The target is the B5 domain of the phenylalanine--tRNA ligase beta subunit from Mycoplasma pneumoniae: AFNRKIYLNFNQLRELIGVTKKQLNDHMIRNYLTSLGFKMENQIARAPAYRQDITVWQDISEELLKILDLNKIKE

The starting design is a 72-residue minibinder: NHPPPTEAESRRFMRMLRKVRRQIARAPEEERRELEENASEIERLLRSGEMSLTEAAGRLLVIWMQAFFAAN

This is the structural model for those sequences.
């Protein structure tokens, strides 16, 4: 089962990370989230039910930043 | 140019680079050389002041994902 729909703005996610669309396109983001068990439809993401900690788009942004501990680097 | 990273920032960058290189090692052999060259270039640009830490970290994330998808 999957959690509620979370609407993503891929440009907003890229801006948060500090990369361009050419560097990290929408397909790469969707593919990575799918590898974590998300159900992806265009910019709509649904986390698997066992991830109750993921309820808003900012939670998803944290998943991306965690890969290299980017959330510990302030702009 | 950008100011050089502080000691703490350099340690954080090197931890990130280590994680990226571990992921590159999991990629198919034929893809590793280019990925390693790209990662090393990011390190060079950061140390020369041509790239900020924030940009360098984002670029390393992209290389990490490229290595990850190459392995899967």
């Amino acid at each position: 089962a999957f959690n509620r729909k979370i609407y993503l703005n891929f440009n907003q996610l890229r801006e948060l990370i500090g990369v361009t669309k050419k560097q990290l396109n929408d397909h790469m983001i969707r593919n990575y989230l799918t590898s974590l068990g998300f159900k992806m439809e265009n910019q709509i993401a649904r986390a698997p039910a066992y991830r109750q900690d993921i309820t808003v788009w900012q939670d998803i942004s944290e998943e991306l930043l965690k890969i290299l501990d980017l959330n510990k680097i302030k702009e | 140019n950008h100011p050089p990273p502080t000691e703490a920032e350099s340690r954080r960058f090197m931890r990130m680079l280590r994680k990226v290189r571990r992921q590159i090692a999991r990629a198919p052999e034929e893809e590793r050389r280019e990925l390693e060259e790209n990662a090393s270039e990011i390190e060079r640009l950061l140390r020369s002041g041509e790239m900020s830490l924030t940009e360098a970290a984002g670029r390393l994330l992209v290389i990490w994902m490229q290595a990850f998808f190459a392995a899967n």

The site is mostly helical. It includes the target's hydrophobic I17, I67 and L68, its loop residues L70 and I73, and a more polar stretch with Q23, N31, Y32 and S35. The binder meets it with helices 1 and 3. On helix 1, M16, K19 and V20 lie against target L68, and K19 forms a salt bridge with target D69. Helix 3 runs from L53, beside target I73, to F69, beside target N31 and Y32. All structures and effects here are computed, and none has been confirmed by experiment.

What happens when M65L is made in helix 3 of the binder?

Prediction: M65L is expected to help. Methionine and leucine both rest against target Y32, so the contacts alone do not explain the gain. Leucine is less flexible and may pay a smaller price for settling into place. This mutant becomes the best design so far.

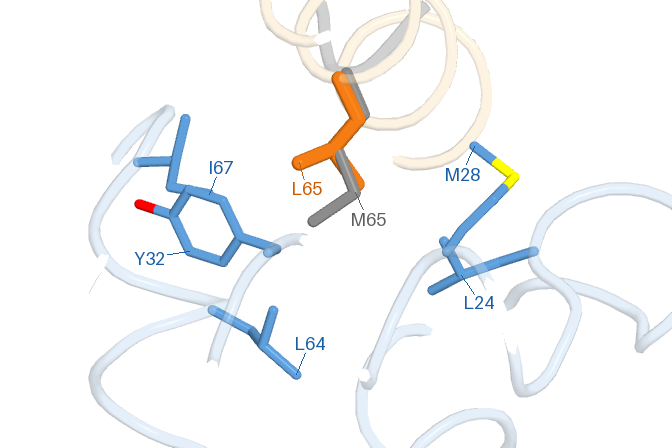
M65L is shown with the old side chain in gray, the new one in orange, and target L24, M28, Y32, L64 and I67 in blue. Each close-up shows one of several predicted models, with close polar atoms joined by dashes; the text follows the consensus of the predictions, so the two can differ.

What do A57E and W64Y do when added together?

Prediction: The pair is expected to hurt badly, and is dropped. Binder A57 sits against target L70, and W64 spans target Y32, I67 and L68, but the mutant cannot be placed reliably on the target. A charge beside a leucine, a smaller aromatic ring, or both could be responsible.

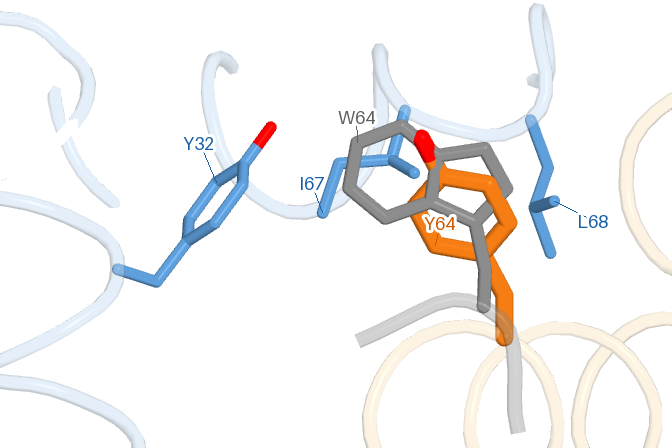
W64Y is shown with target Y32, I67 and L68.

How does A57L fare on its own?

Prediction: A57L is expected to hurt severely. Alanine's contact with target L70 gives way to a complex with no dependable arrangement. Since leucine is also hydrophobic, size is the likely problem: there may be room for little more than a methyl group. A57 stays.

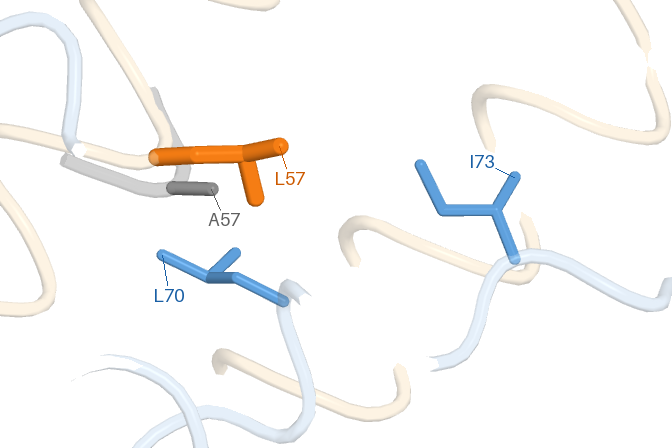
A57L is shown beside target L70 and I73.

Over on helix 1, what is the effect of M16I?

Prediction: This mutation is expected to hurt a great deal, so M16 is retained. Methionine reaches target L68 and I73, whereas the isoleucine mutant has no convincing position on the target. Isoleucine is similar in size but branches next to the backbone, so it probably cannot follow the path of the longer, flexible chain.

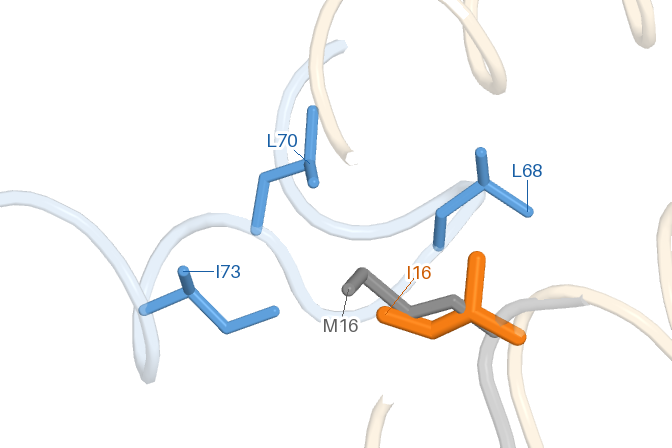
M16I appears with target L68, L70 and I73.

What follows from F68E, near the end of helix 3?

Prediction: F68E is expected to hurt heavily and is set aside. The phenylalanine ring lies against target Y32 and S35, and with glutamate the binder's placement becomes uncertain. A carboxylate is presumably a poor substitute for a flat, nonpolar face beside a tyrosine.

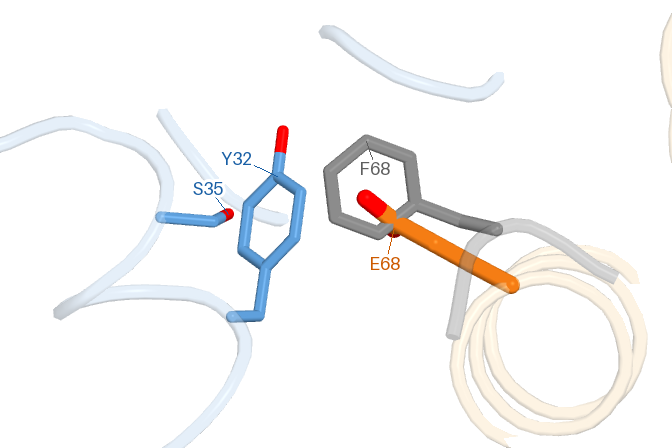
F68E is drawn next to target Y32 and S35.

How does the binder respond to V62N with F69E?

Prediction: Together they are expected to hurt badly, and neither is kept. Binder V62 contacts target Q23, while F69 contacts target M28, N31 and Y32. With both turned polar, no trustworthy complex emerges. Lost hydrophobic contact is a plausible cause, though this mutant cannot tell us which position matters.

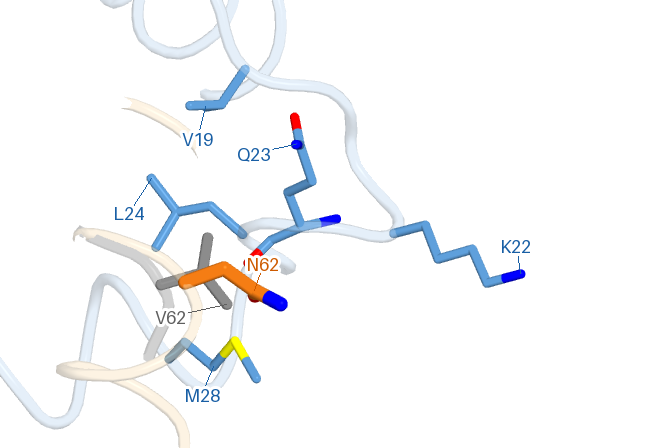
V62N is shown among target V19, K22, Q23, L24 and M28.

What about V62K as a single mutation?

Prediction: V62K is expected to hurt severely, so valine remains. Where valine leans on target Q23, lysine leaves the binder without a clear footing. Its long, charged side chain may fit poorly near target V19 and L24, and target K22 could repel it.

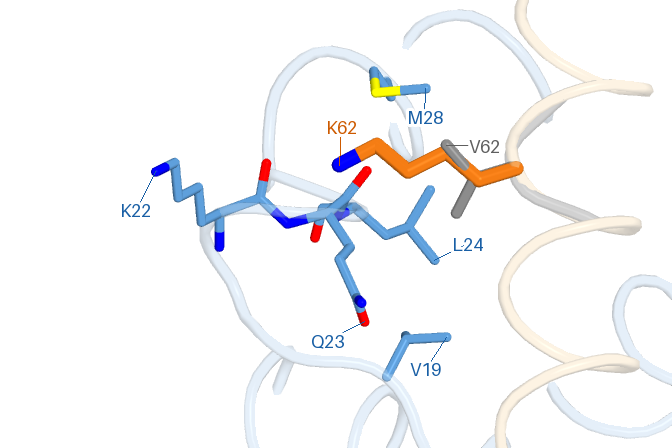
V62K is laid onto the earlier design's pose, with target V19, K22, Q23, L24 and M28.

What does T54R do, toward the start of helix 3?

Prediction: T54R is expected to help. Threonine only grazes target I73, while arginine extends to lie against target E75. The added reach probably accounts for the gain, and a positive charge should suit an acidic neighbor, although no salt bridge is seen. The best design so far now carries M65L and T54R.

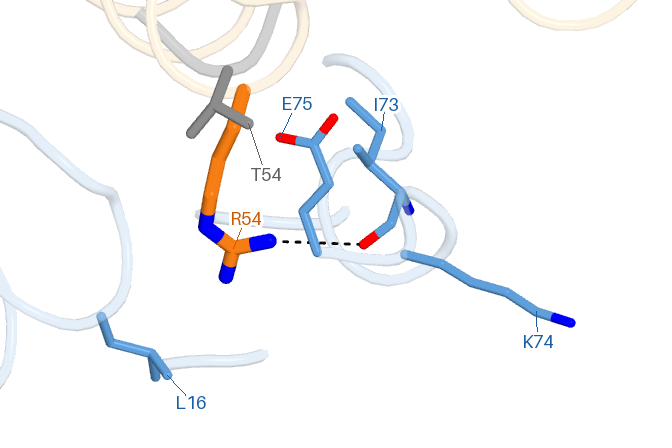
T54R is shown with target L16, I73, K74 and E75.

With R54 in place, what comes of L65M?

Prediction: Returning to methionine is expected to hurt. Either side chain touches target Y32, so again the contacts give no reason. Still, leucine is preferred with both threonine and arginine at binder position 54, and it is carried forward.

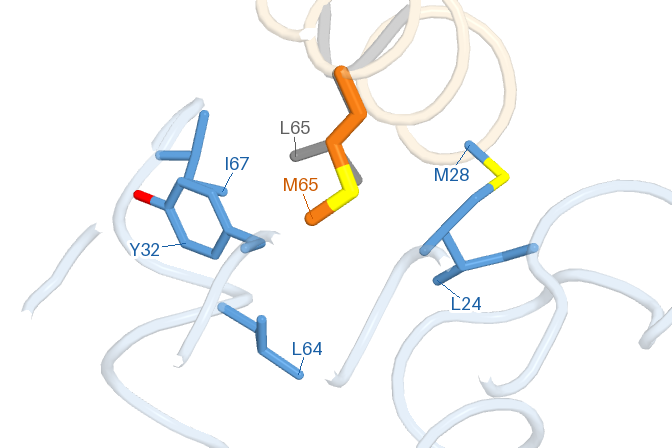
L65M appears among target L24, M28, Y32, L64 and I67.

How does W64H change things?

Prediction: W64H is expected to hurt greatly. Histidine keeps tryptophan's contacts with target I67 and L68 but no longer reaches target Y32, and binder F68 loses that tyrosine too. The large indole seems to bridge two parts of the site and support its neighbor's packing. W64 stays.

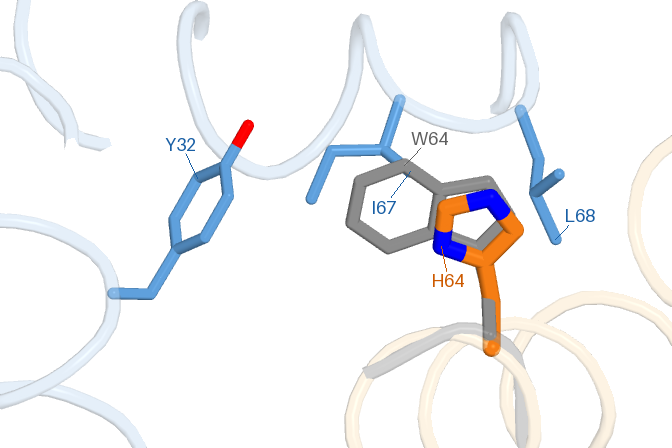
W64H is drawn with target Y32, I67 and L68.

What is the result of F69W?

Prediction: F69W is expected to make little difference and is not adopted. Phenylalanine touches target M28, N31 and Y32, of which tryptophan keeps only N31, while binder V62 gains a contact with target V19. These shifts may cancel, or the contacts at position 69 may be worth little.

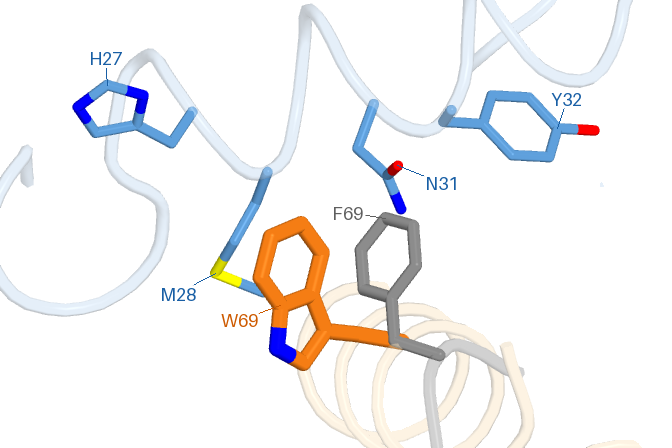
F69W is shown near target H27, M28, N31 and Y32.

What happens with the adjacent mutations L60M and L61H?

Prediction: This mutant is expected to hurt badly and is discarded. Binder L60 only brushes target L68, but L61 nestles among target I17, I67, L68 and L70. After the change, no reliable binding arrangement is predicted. A polar histidine in that hydrophobic cluster is the likelier cause, though neither mutation is tested alone.

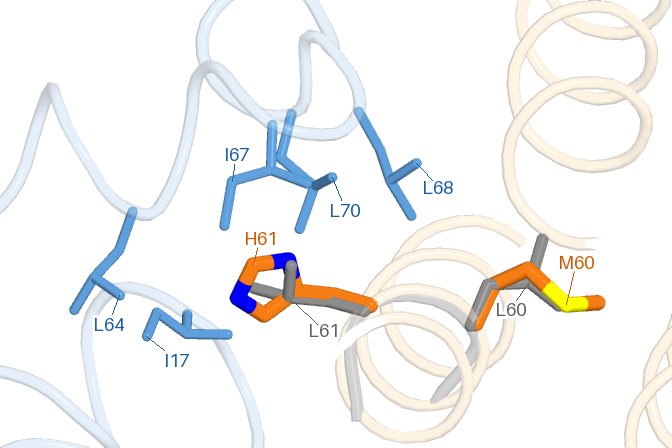
L61H and L60M are laid onto the earlier design's pose, with target I17, L64, I67, L68 and L70.

How do W64K and L65E fare as a pair?

Prediction: They are expected to hurt severely, and both are rejected. Binder W64 and L65 share target Y32, with W64 also covering target I67 and L68. The mutant finds no settled position, probably because covering this surface would strip water from the new charges. The share of each mutation is unknown.

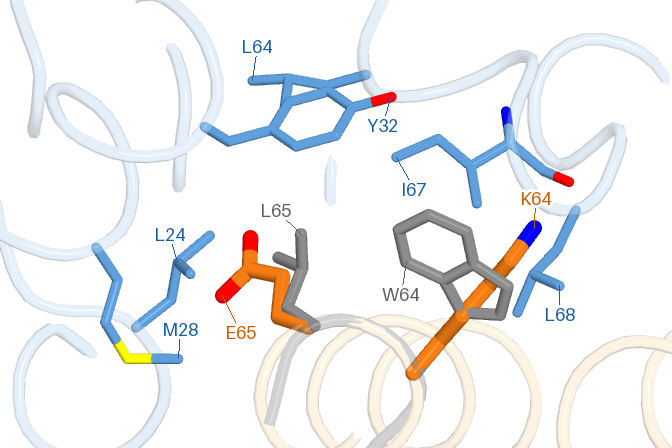
L65E and W64K are overlaid on the earlier design's pose, with target L24, M28, Y32, L64, I67 and L68.

What does combining A57E with L61E do?

Prediction: The combination is expected to hurt heavily and goes no further. Both original residues touch target L70, and L61 also meets target I17, I67 and L68. With glutamates, the geometry of the complex is in doubt. The acids would face nonpolar side chains and, one helical turn apart, might also repel each other.

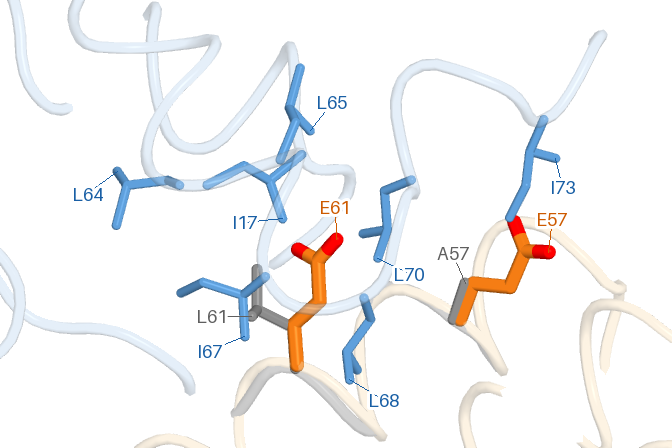
L61E and A57E are laid onto the earlier design's pose, with target residues including I17, I67, L68 and L70.

What is the effect of V62G?

Prediction: V62G is expected to hurt a great deal. Valine presses against target Q23, whereas glycine scarcely reaches target V19 and Q23. Binder L65 picks up target L24, but binder F68 loses target S35. Removing the side chain may leave a gap and loosen the middle of the helix. V62 is retained.

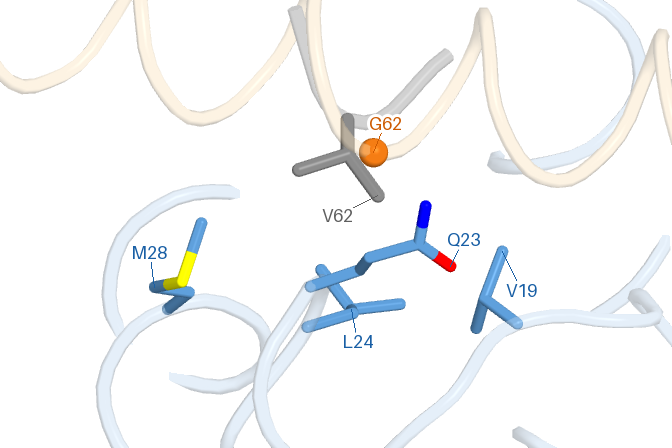
V62G is shown with target V19, Q23, L24 and M28.

How does the binder respond to R59M with F69G?

Prediction: The pair is expected to help. Methionine keeps arginine's contact with target Q23, while glycine gives up the ring's packing against target M28, N31 and Y32 and just skims N31. Elsewhere, binder R54 gains target I73, binder V62 gains target V19, and binder L65 gains target L24. Helix 3 may be seating more closely, but neither mutation can be credited alone. Both join the best design so far.

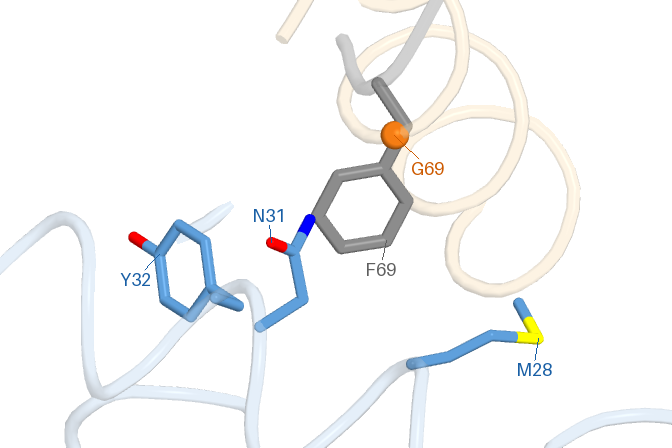
F69G is drawn beside target M28, N31 and Y32.

What comes of R54E together with W64L?

Prediction: These mutations are expected to hurt badly and are not kept. By now binder R54 hydrogen-bonds to the backbone of target L16 and I17 and lies along target I73 and E75, while W64 contacts target Y32 and I67. The mutant has no credible placement. Glutamate cannot donate those hydrogen bonds and leucine lacks the indole's breadth, so either could contribute.

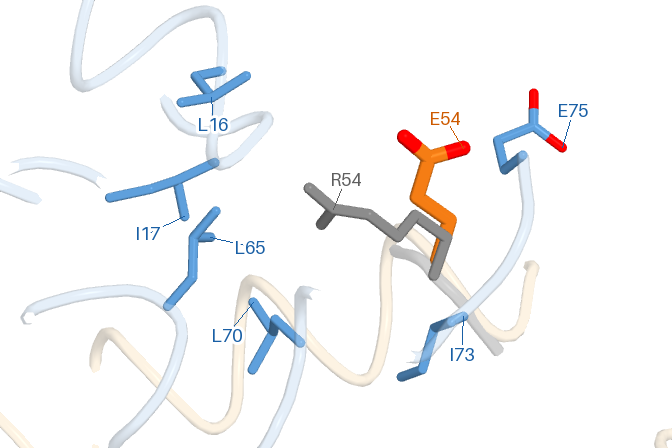
R54E is overlaid on the earlier design's pose, with target residues including L16, I17, I73 and E75.

What happens when M16K accompanies L61E?

Prediction: This pair is expected to hurt severely, leaving the best design so far unchanged. Binder M16 covers target L68 and I73, and L61 sits among target I17, I67, L68 and L70. With both charged, no well-defined complex is predicted. The cost of burying charge is a likely reason, though the two effects cannot be separated.

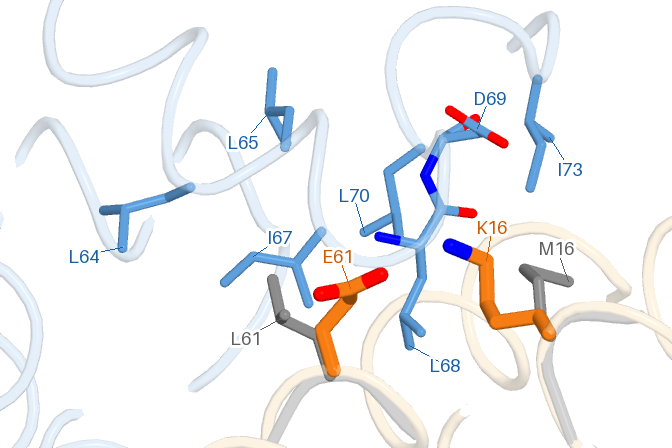
L61E and M16K are laid onto the earlier design's pose, with target residues including I67, L68, L70 and I73.

The best design overall carries T54R, R59M, M65L and F69G, and is predicted to be far better than the start, with a confidently modelled interface: NHPPPTEAESRRFMRMLRKVRRQIARAPEEERRELEENASEIERLLRSGEMSLREAAGMLLVIWLQAFGAAN

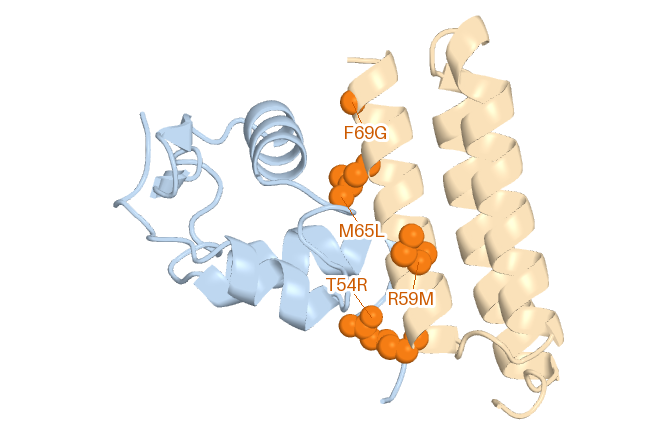
The whole final complex is shown with the target in pale blue, the binder in pale orange, and the side chains that differ from the start as orange spheres.

The predictions favor a binder that covers the target's hydrophobic patch with closely fitted nonpolar side chains. Binder L61 sits among target I17, I67, L68 and L70, although it is changed only alongside other residues. Single mutations support a flexible methionine at binder position 16 against target L68 and I73, a small alanine at 57 against target L70, and a compact valine at 62 against target V19 and Q23. Around target Y32, the favored binder residues are tryptophan at 64, leucine over methionine at 65, and phenylalanine at 68.

At the edges, the predictions favor arginine at binder position 54, where it reaches target E75 and the backbone of target L16 and I17. Methionine at 59 and glycine at 69 are favored as a pair, so position 69 needs no large ring in that setting. The changes to avoid are charges on the binder's hydrophobic face, extra bulk at 57, a smaller ring at 64 and loss of the side chain at 62. Shape appears to matter along with hydrophobicity, since even the nonpolar swaps M16I and A57L are expected to hurt badly.